# Antibody Fv design against a transposon-transfer assisting protein from Lachnospiraceae

Target: MRCISLNHDELMIIGCFYEGSKEETILLLEDTMNVLKEVRMDESDDEMIQMLETAIEKLKKMDEATFASLDLQKYLNDLQEDQKND

Starting Fv, numbered sequentially along each chain: VH: EVQLVESGGALVQPGRSLRLSCAASGFIFGLADMHWVRQAPGKGLEWVSGISADGGETGYADSVKGRFTISRDNAKNSLYLQVNSLRAEDTALYYCVKVFFLSFGSTYILAQRTYWGQGTLVTVSS VL: DIVMTQFPLSLPVTPGEPASISCRSSQSSLEYRGYSSLDWYLQKPGQSPQLLIYLVSVRHSGVPDRFSGSGSGTDFTLKISRVEAEDVGVYYCMQFDSSFTFGQGTRLEIK

Folding the sequences together gives this model.
């Protein structure tokens, strides 16, 4: 079994969309992606849509134990502290 | 599940001060912009104040500028509103509000979901 | 600053009949590639406001299809094709530009 690897952008997206459970997080991501697809106008939208699709795909493949082991709060706190120093 | 619970409302005389609190759970509080919206009895909704996720940017309605101060403690998952020099027209139910939106450079996808607490009542009476 | 004006402010309706609520913005709200960021909220008696419609015409999850939104530029309309008793409450239009701007509200009541 391989761990699902999340890059920086994927972790940031999941953190911003986190609503208490994996399922609620996926629902919000899907709602947002569907709105973006409806209003899509150029290639810059494709990049965001692809990022959302990738995050959704990885979350759907992630079991609940792996999702629960993500320390999104710690990761995002560490990232925000770095940004404040800039 | 997103939950917002307000507290600190009371009956007070004009000129007094209160501190309103909102306890948040079910989301990453430090990544969310937060707002206070109030509603006077029998009246409409009025935006009062907003604060960015990191606390670096704040905004106030003209009716409360200089008297109200919004703040947050991300370590405690708490939003605050210090309400000073209270007037009769500040009598209202005060809601803590989380708004979800995305930003793409300068473009926003706004208000796909909003989350409201039950509110905390401030009554200003002589 | 944006000013949102609703009409009518009071709307008595017979159950089963249609209802229409207008909202006018003092400024155009084209914020996302030709889509306006105009939302509609319903506050039922004793409850917090709940989202009905966002982006002018997109129904929020769980909102019945008897609710529809339309409009462009500065003029927007919420329609209820057949009013039911559960639709009683105050309807607000809203625009967001770093802050919320609400209309005055339209009180929908059963005659």
């Amino acid at each position: 079994m391989r761990c699902i690897s999340l890059n920086h952008d994927e972790l940031m997206i999941i953190g911003c969309f986190y609503e208490g459970s994996k399922e609620e997080t996926i629902l919000l991501l899907e709602d947002t992606m569907n709105v973006l697809k409806e209003v899509r106008m150029d290639e810059s939208d494709d990049e965001m849509i692809q990022m959302l699709e990738t995050a959704i795909e990885k979350l759907k493949k992630m079991d609940e134990a792996t999702f629960a082991s993500l320390d999104l709060q710690k990761y995002l706190n560490d990232l925000q502290e770095d940004q404040k120093n800039d | 599940e997103v939950q917002l619970v307000e507290s600190g409302g009371a009956l007070v005389q004009p000129g007094r001060s209160l501190r309103l609190s909102c306890a948040a759970s079910g989301f990453i509080f430090g990544l969310a912009d937060m707002h206070w919206v109030r509603q006077a009895p029998g009246k409409g909704l009025e935006w009062v104040s907003g604060i960015s996720a990191d606390g670096g940017e704040t905004g106030y309605a003209d009716s409360v500028k200089g008297r109200f101060t919004i703040s947050r403690d991300n370590a405690k998952n708490s939003l605050y509103l210090q309400v000073n020099s209270l007037r009769a027209e500040d009598t209202a139910l005060y809601y803590c509000v989380k708004v979800f939106f995305l930003s793409f450079g300068s473009t926003y996808i706004l208000a796909q979901r909003t989350y409201w607490g039950q509110g905390t009542l401030v009554t200003v009476s002589s | 600053d944006i000013v949102m004006t609703q009409f009518p402010l009071s709307l008595p309706v017979t159950p089963g009949e249609p209802a229409s609520i207008s909202c006018r913005s003092s400024q155009s709200s084209l914020e996302y590639r030709g889509y306006s960021s105009l939302d509609w909220y319903l506050q039922k008696p004793g409850q917090s406001p709940q989202l009905l419609i966002y982006l002018v015409s997109v129904r929020h999850s769980g909102v019945p299809d008897r609710f529809s939104g339309s409009g462009s530029g500065t003029d927007f309309t919420l329609k209820i094709s057949r009013v039911e008793a559960e639709d009683v409450g105050v309807y607000y239009c809203m625009q967001f530009d770093s802050s919320f701007t609400f209309g005055q509200g339209t009180r929908l009541e059963i005659k």

All structures and outcomes here are computed predictions, not experimental measurements.

## CDR-L1 and the heavy-chain loops

Round 1 combines VH L31V+I109F with VL Y32W+R33K, and the calculation is indifferent. VH F109 gains packing on target F17 and M48, and VL W32 reaches target L36. However, the shorter VH V31 loses target G15 and C16, and VL K33 keeps the salt bridge to target D45 but not D42. Gains and losses may cancel, and the starting design remains the incumbent.

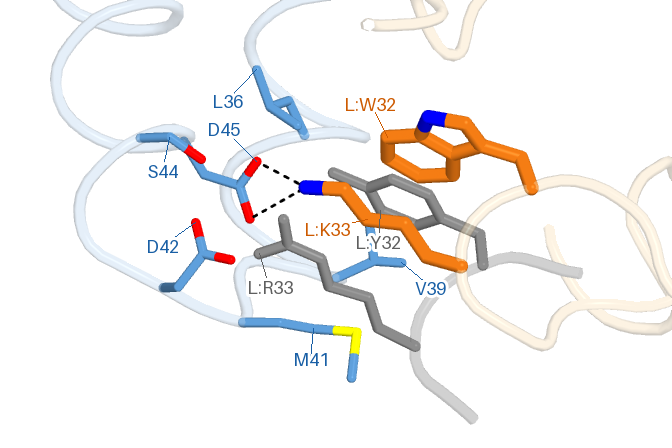
VL R33K+Y32W near target L36, V39, D42 and D45, with old side chains gray, new ones orange and target residues blue. In every panel, a dashed line is a polar contact in that particular model; the discussion ignores those that don't recur across predictions.

In round 2, VH L102I+I109L+Q112R is neither favored nor disfavored. VH I102 keeps target F17 but loses T32, while VH R112 gives up the glutamine's hydrogen bond to T32. VH A111 now packs there, perhaps compensating. The incumbent stays.

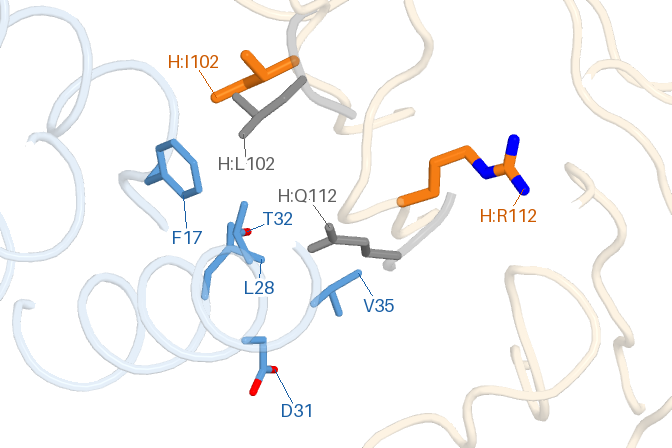
VH L102I+Q112R beside target F17, D31 and T32.

Round 3, VH I109F with VL R33H+Y35W, also comes out level and is not kept. Histidine, shorter than arginine and mostly uncharged, loses the salt bridges to target D42 and D45, while VL W35 adds packing on target E38. This time VH F109 finds no lasting contact.

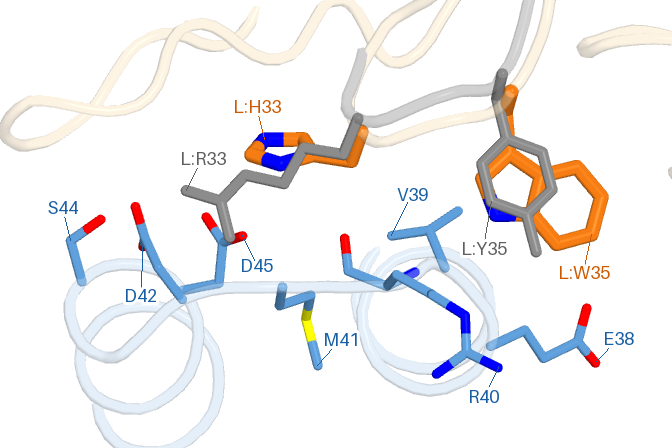
VL R33H+Y35W near target E38, V39, D42 and D45.

## CDR-H3 and its flanking loops

Round 4 introduces VH F27Y+T107Y, which the calculation favors. The threonine in CDR-H3 had no stable contact, whereas VH Y107 packs on target S44, D45 and M48 and hydrogen-bonds to D45. Its long ring and terminal hydroxyl suit a patch that is partly hydrophobic and partly acidic. VH position 27 only grazes target Y18 either way, so Y107 is the likelier contributor, although neither change is tested alone. Both enter the incumbent.

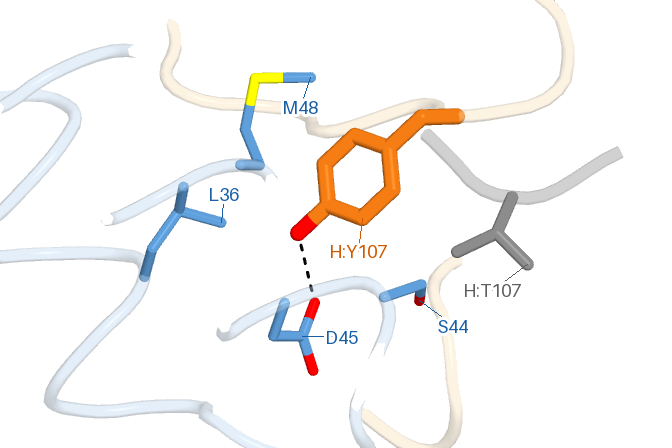
VH T107Y against target S44, D45 and M48, with the old binder laid onto the new pose.

Round 5, VH Y27F+L102I+Y107V with VL H60S, is disfavored. VH V107 makes none of the tyrosine's contacts, and VH F104 loses its packing on target D9 and M51. VH I102 trades target M48 for T32, and VL position 60 stays out of contact. The missing ring is a plausible cause, and the incumbent stands.

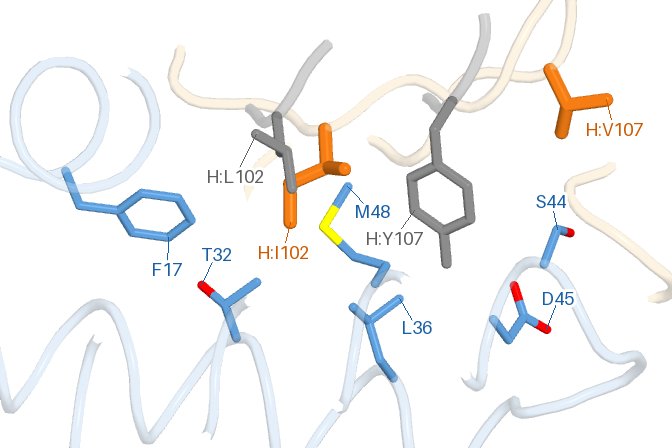
VH L102I+Y107V near target F17, T32, D45 and M48.

The changes in round 6 are VH F104L and VL R33Q, and the calculation disfavors them. The smaller VH L104 still packs on target I13, M48 and M51 but no longer reaches D9. Neutral VL Q33 loses the salt bridge to target D45. Round 3 tolerates losing that bridge, so charge may not be the whole explanation. Neither change is kept.

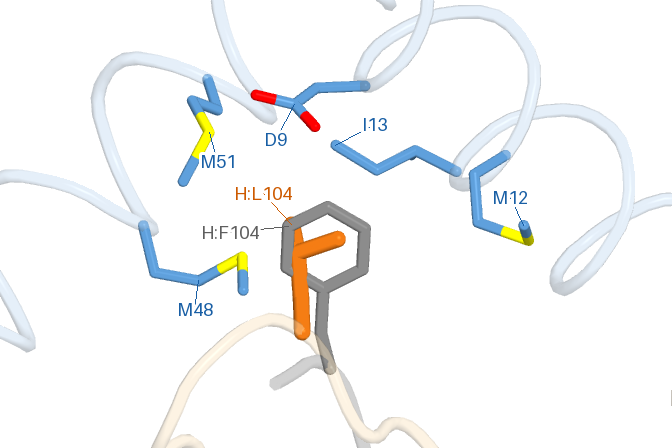
VH F104L among target D9, I13, M48 and M51.

## CDR-H1 and the tip of CDR-H3

Round 7 tries VH Y27P+Y107V+I109L. It is strongly disfavored and dropped. No reliable pose emerges, so new contacts cannot be read. Beyond the removal of the VH Y107 ring, proline may distort the CDR-H1 backbone next to VH G26, which hydrogen-bonds to target G20.

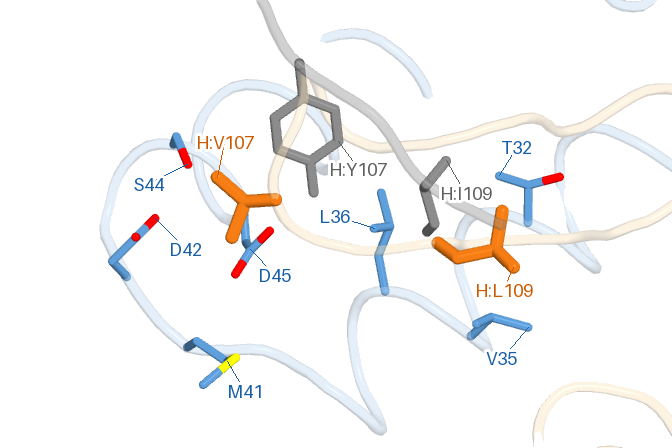
VH Y107V+I109L near target L36, S44 and D45, with the variant laid onto the earlier design's pose.

In round 8, VH G26S+Y27V+Y107V with VL L55H is also heavily disfavored, and its placement is uncertain. Serine restricts the backbone at VH G26, while VL L55 had only brushed target V35. Since VH Y107V carries a milder penalty in round 5, the CDR-H1 changes may add to the loss. The incumbent is unchanged.

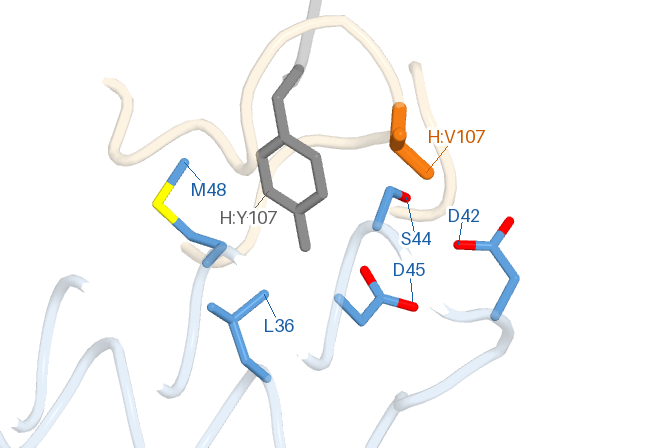
VH Y107V near target S44, D45 and M48, with the variant laid onto the earlier design's pose.

Round 9 applies VH I28N+Y107N+R113Y, which the calculation disfavors by a wide margin. The complex is not modelled with confidence. Polar asparagine replaces an isoleucine that packed on target G15, Y18, Q73 and L76, and another displaces the VH Y107 ring. VH R113Y removes the charge that paired with target E19 and D31. Any of these could contribute, and none is retained.

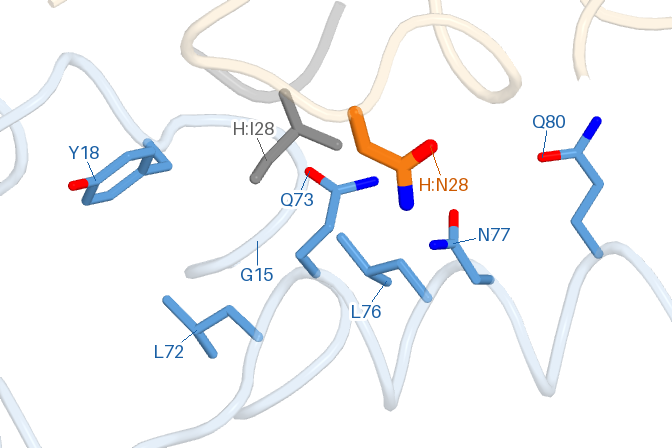
VH I28N near target G15, Y18, Q73 and L76.

Round 10, VH G26I+I28E+F104N+Y107L, is sharply disfavored and discarded, again without a dependable pose. It puts a branched residue in place of the flexible glycine, a charge where VH I28 met target L76, and a small amide where VH F104 met target M48 and M51. All seem poor chemical matches, but their effects cannot be separated from that of losing VH Y107.

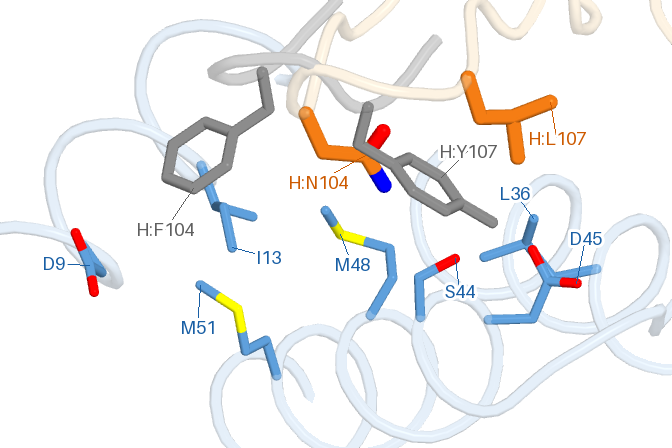
VH F104N+Y107L near target I13, D45, M48 and M51, with the variant laid onto the earlier design's pose.

## The flanks and base of CDR-H3

For round 11, VH F100Q+I109L with VL Y35R, the calculation shows no clear preference. VH Q100 loses target L28 but keeps F17 and hydrogen-bonds to the backbone of C16, suggesting that this site accepts a polar group with a partner. VH L109 exchanges target L36 for F17, T32, M48 and L52, and VL R35 keeps target V39 but loses M41. The added contacts bring no net gain, and the incumbent remains.

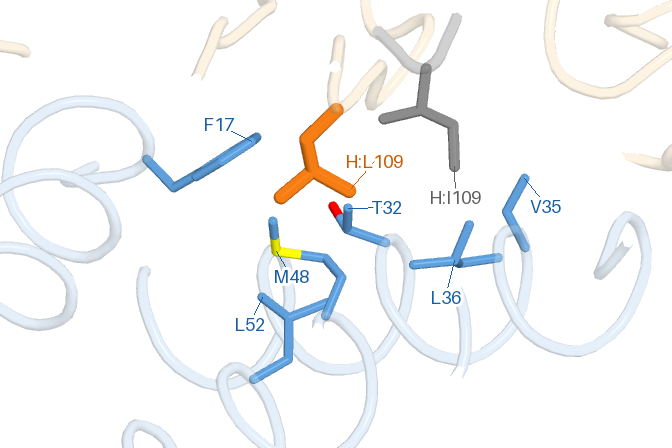
VH I109L among target F17, T32, M48 and L52.

Round 12 joins VH I109V+Y115L to VL S61P and is strongly disfavored. VH L115 loses the tyrosine's packing and hydrogen bond with target E19. VH E1 also loses its hydrogen bonds to target E19 and E24, and VH Y107 its bond to D45. VH V109 shifts from target L36 to M48, while VL position 61 still only skims target D31. The loosened network around E19 is a likely cause, and the changes are dropped.

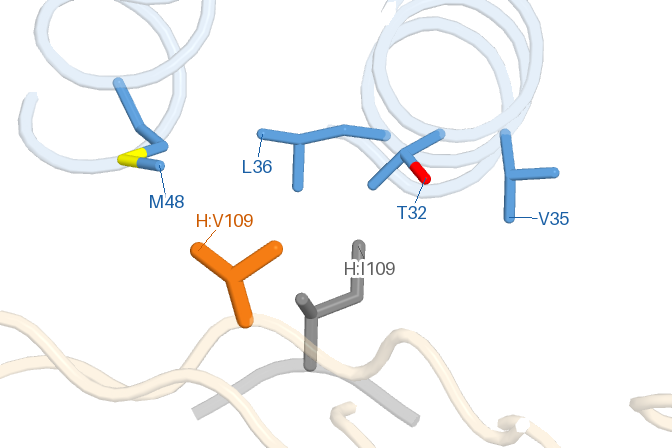
VH I109V near target L36 and M48.

## The edges of the interface

In round 13, VH G30I+I109L with VL Y32W is favored by the calculation. VH I30 packs on target L76 and N77, where glycine offered no side chain, and VL W32 gains target V39. VH L109 contacts target L36 as isoleucine did, while VH R113 loses its salt bridge to target E19. Both I109L and Y32W appear in earlier neutral rounds, which points to G30I without isolating it. All three are carried forward.

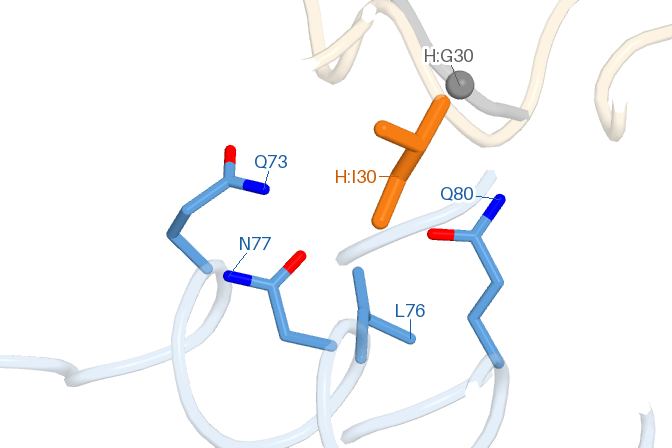
VH G30I against target L76 and N77.

Round 14 brings VH L31V+L102V with VL R33K+Y35K, and the calculation favors the set. VH V31 keeps target C16 and L76 but loses G15, and VH V102 trades target T32 and M48 for C16 while keeping F17. VL K33 preserves the salt bridge to target D45 and adds packing on V39. VL K35 still lies on target V39, and VL W32 gains L36. Slimmer side chains may let the loops settle better, though the contacts do not single out a cause. This becomes the incumbent.

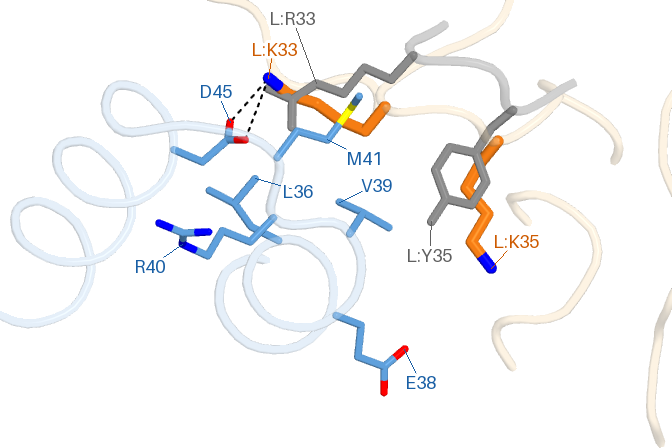
VL R33K+Y35K near target V39, M41 and D45.

Round 15, VH Y27F with VL Y54R, is disfavored and not kept. The framework tyrosine in VL packed on target V35, which arginine scarcely reaches, and a flat ring probably covers this hydrophobic side chain better. VH position 27 remains marginal to target Y18, though an indirect effect is possible.

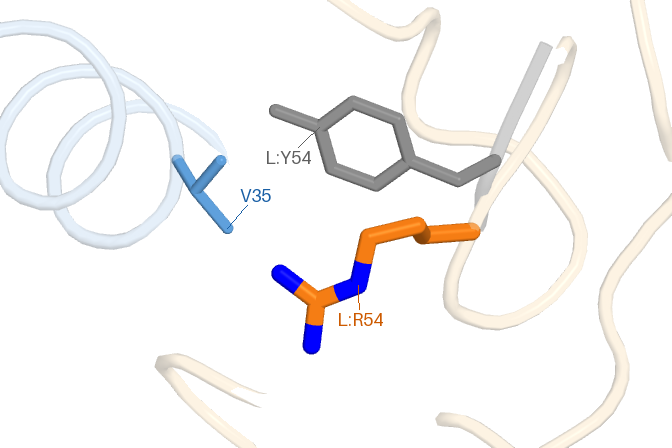
VL Y54R beside target V35.

## The whole interface

The best design is that of round 14, carrying VH F27Y+G30I+L31V+L102V+T107Y+I109L and VL Y32W+R33K+Y35K. The calculation strongly favors it over the start, with moderate confidence in the predicted interface.

Final Fv: VH: EVQLVESGGALVQPGRSLRLSCAASGYIFIVADMHWVRQAPGKGLEWVSGISADGGETGYADSVKGRFTISRDNAKNSLYLQVNSLRAEDTALYYCVKVFFVSFGSYYLLAQRTYWGQGTLVTVSS VL: DIVMTQFPLSLPVTPGEPASISCRSSQSSLEWKGKSSLDWYLQKPGQSPQLLIYLVSVRHSGVPDRFSGSGSGTDFTLKISRVEAEDVGVYYCMQFDSSFTFGQGTRLEIK

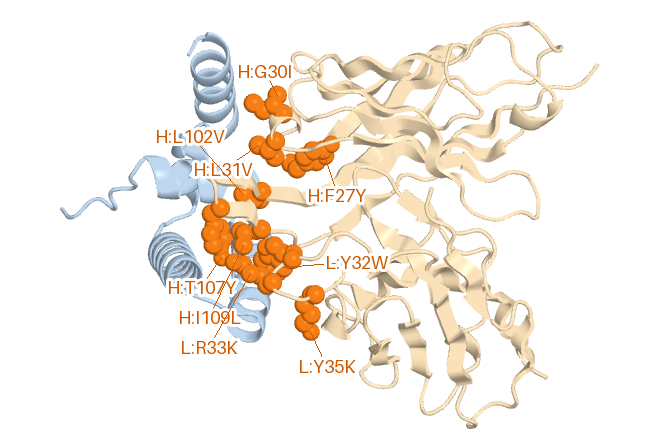
The final complex, with the target pale blue, the binder pale orange and side chains that differ from the start as orange spheres.

The predictions favor broad hydrophobic coverage of the target's helices. In CDR-H3, that means phenylalanine at VH 104 against target M48 and M51, tyrosine at VH 107 reaching D45, and aliphatic residues at VH 102 and 109 against F17 and L36. In CDR-H1, branched aliphatic residues at VH 28, 30 and 31 surround target L76. Aromatic rings at VL 32 and 54 cover target V39 and V35.

The favored designs also pair positive charges at VH 113 and VL 33 with target D31 and D45, and hold the target's E19–G20 loop through VH E1, G26 and Y115. VH 100 and VL 35 appear more tolerant. Although every round combines changes, the predictions argue against replacing VH G26, putting polar residues at VH 28, or removing the rings at VH 27, 104, 107 and 115 or VL 54.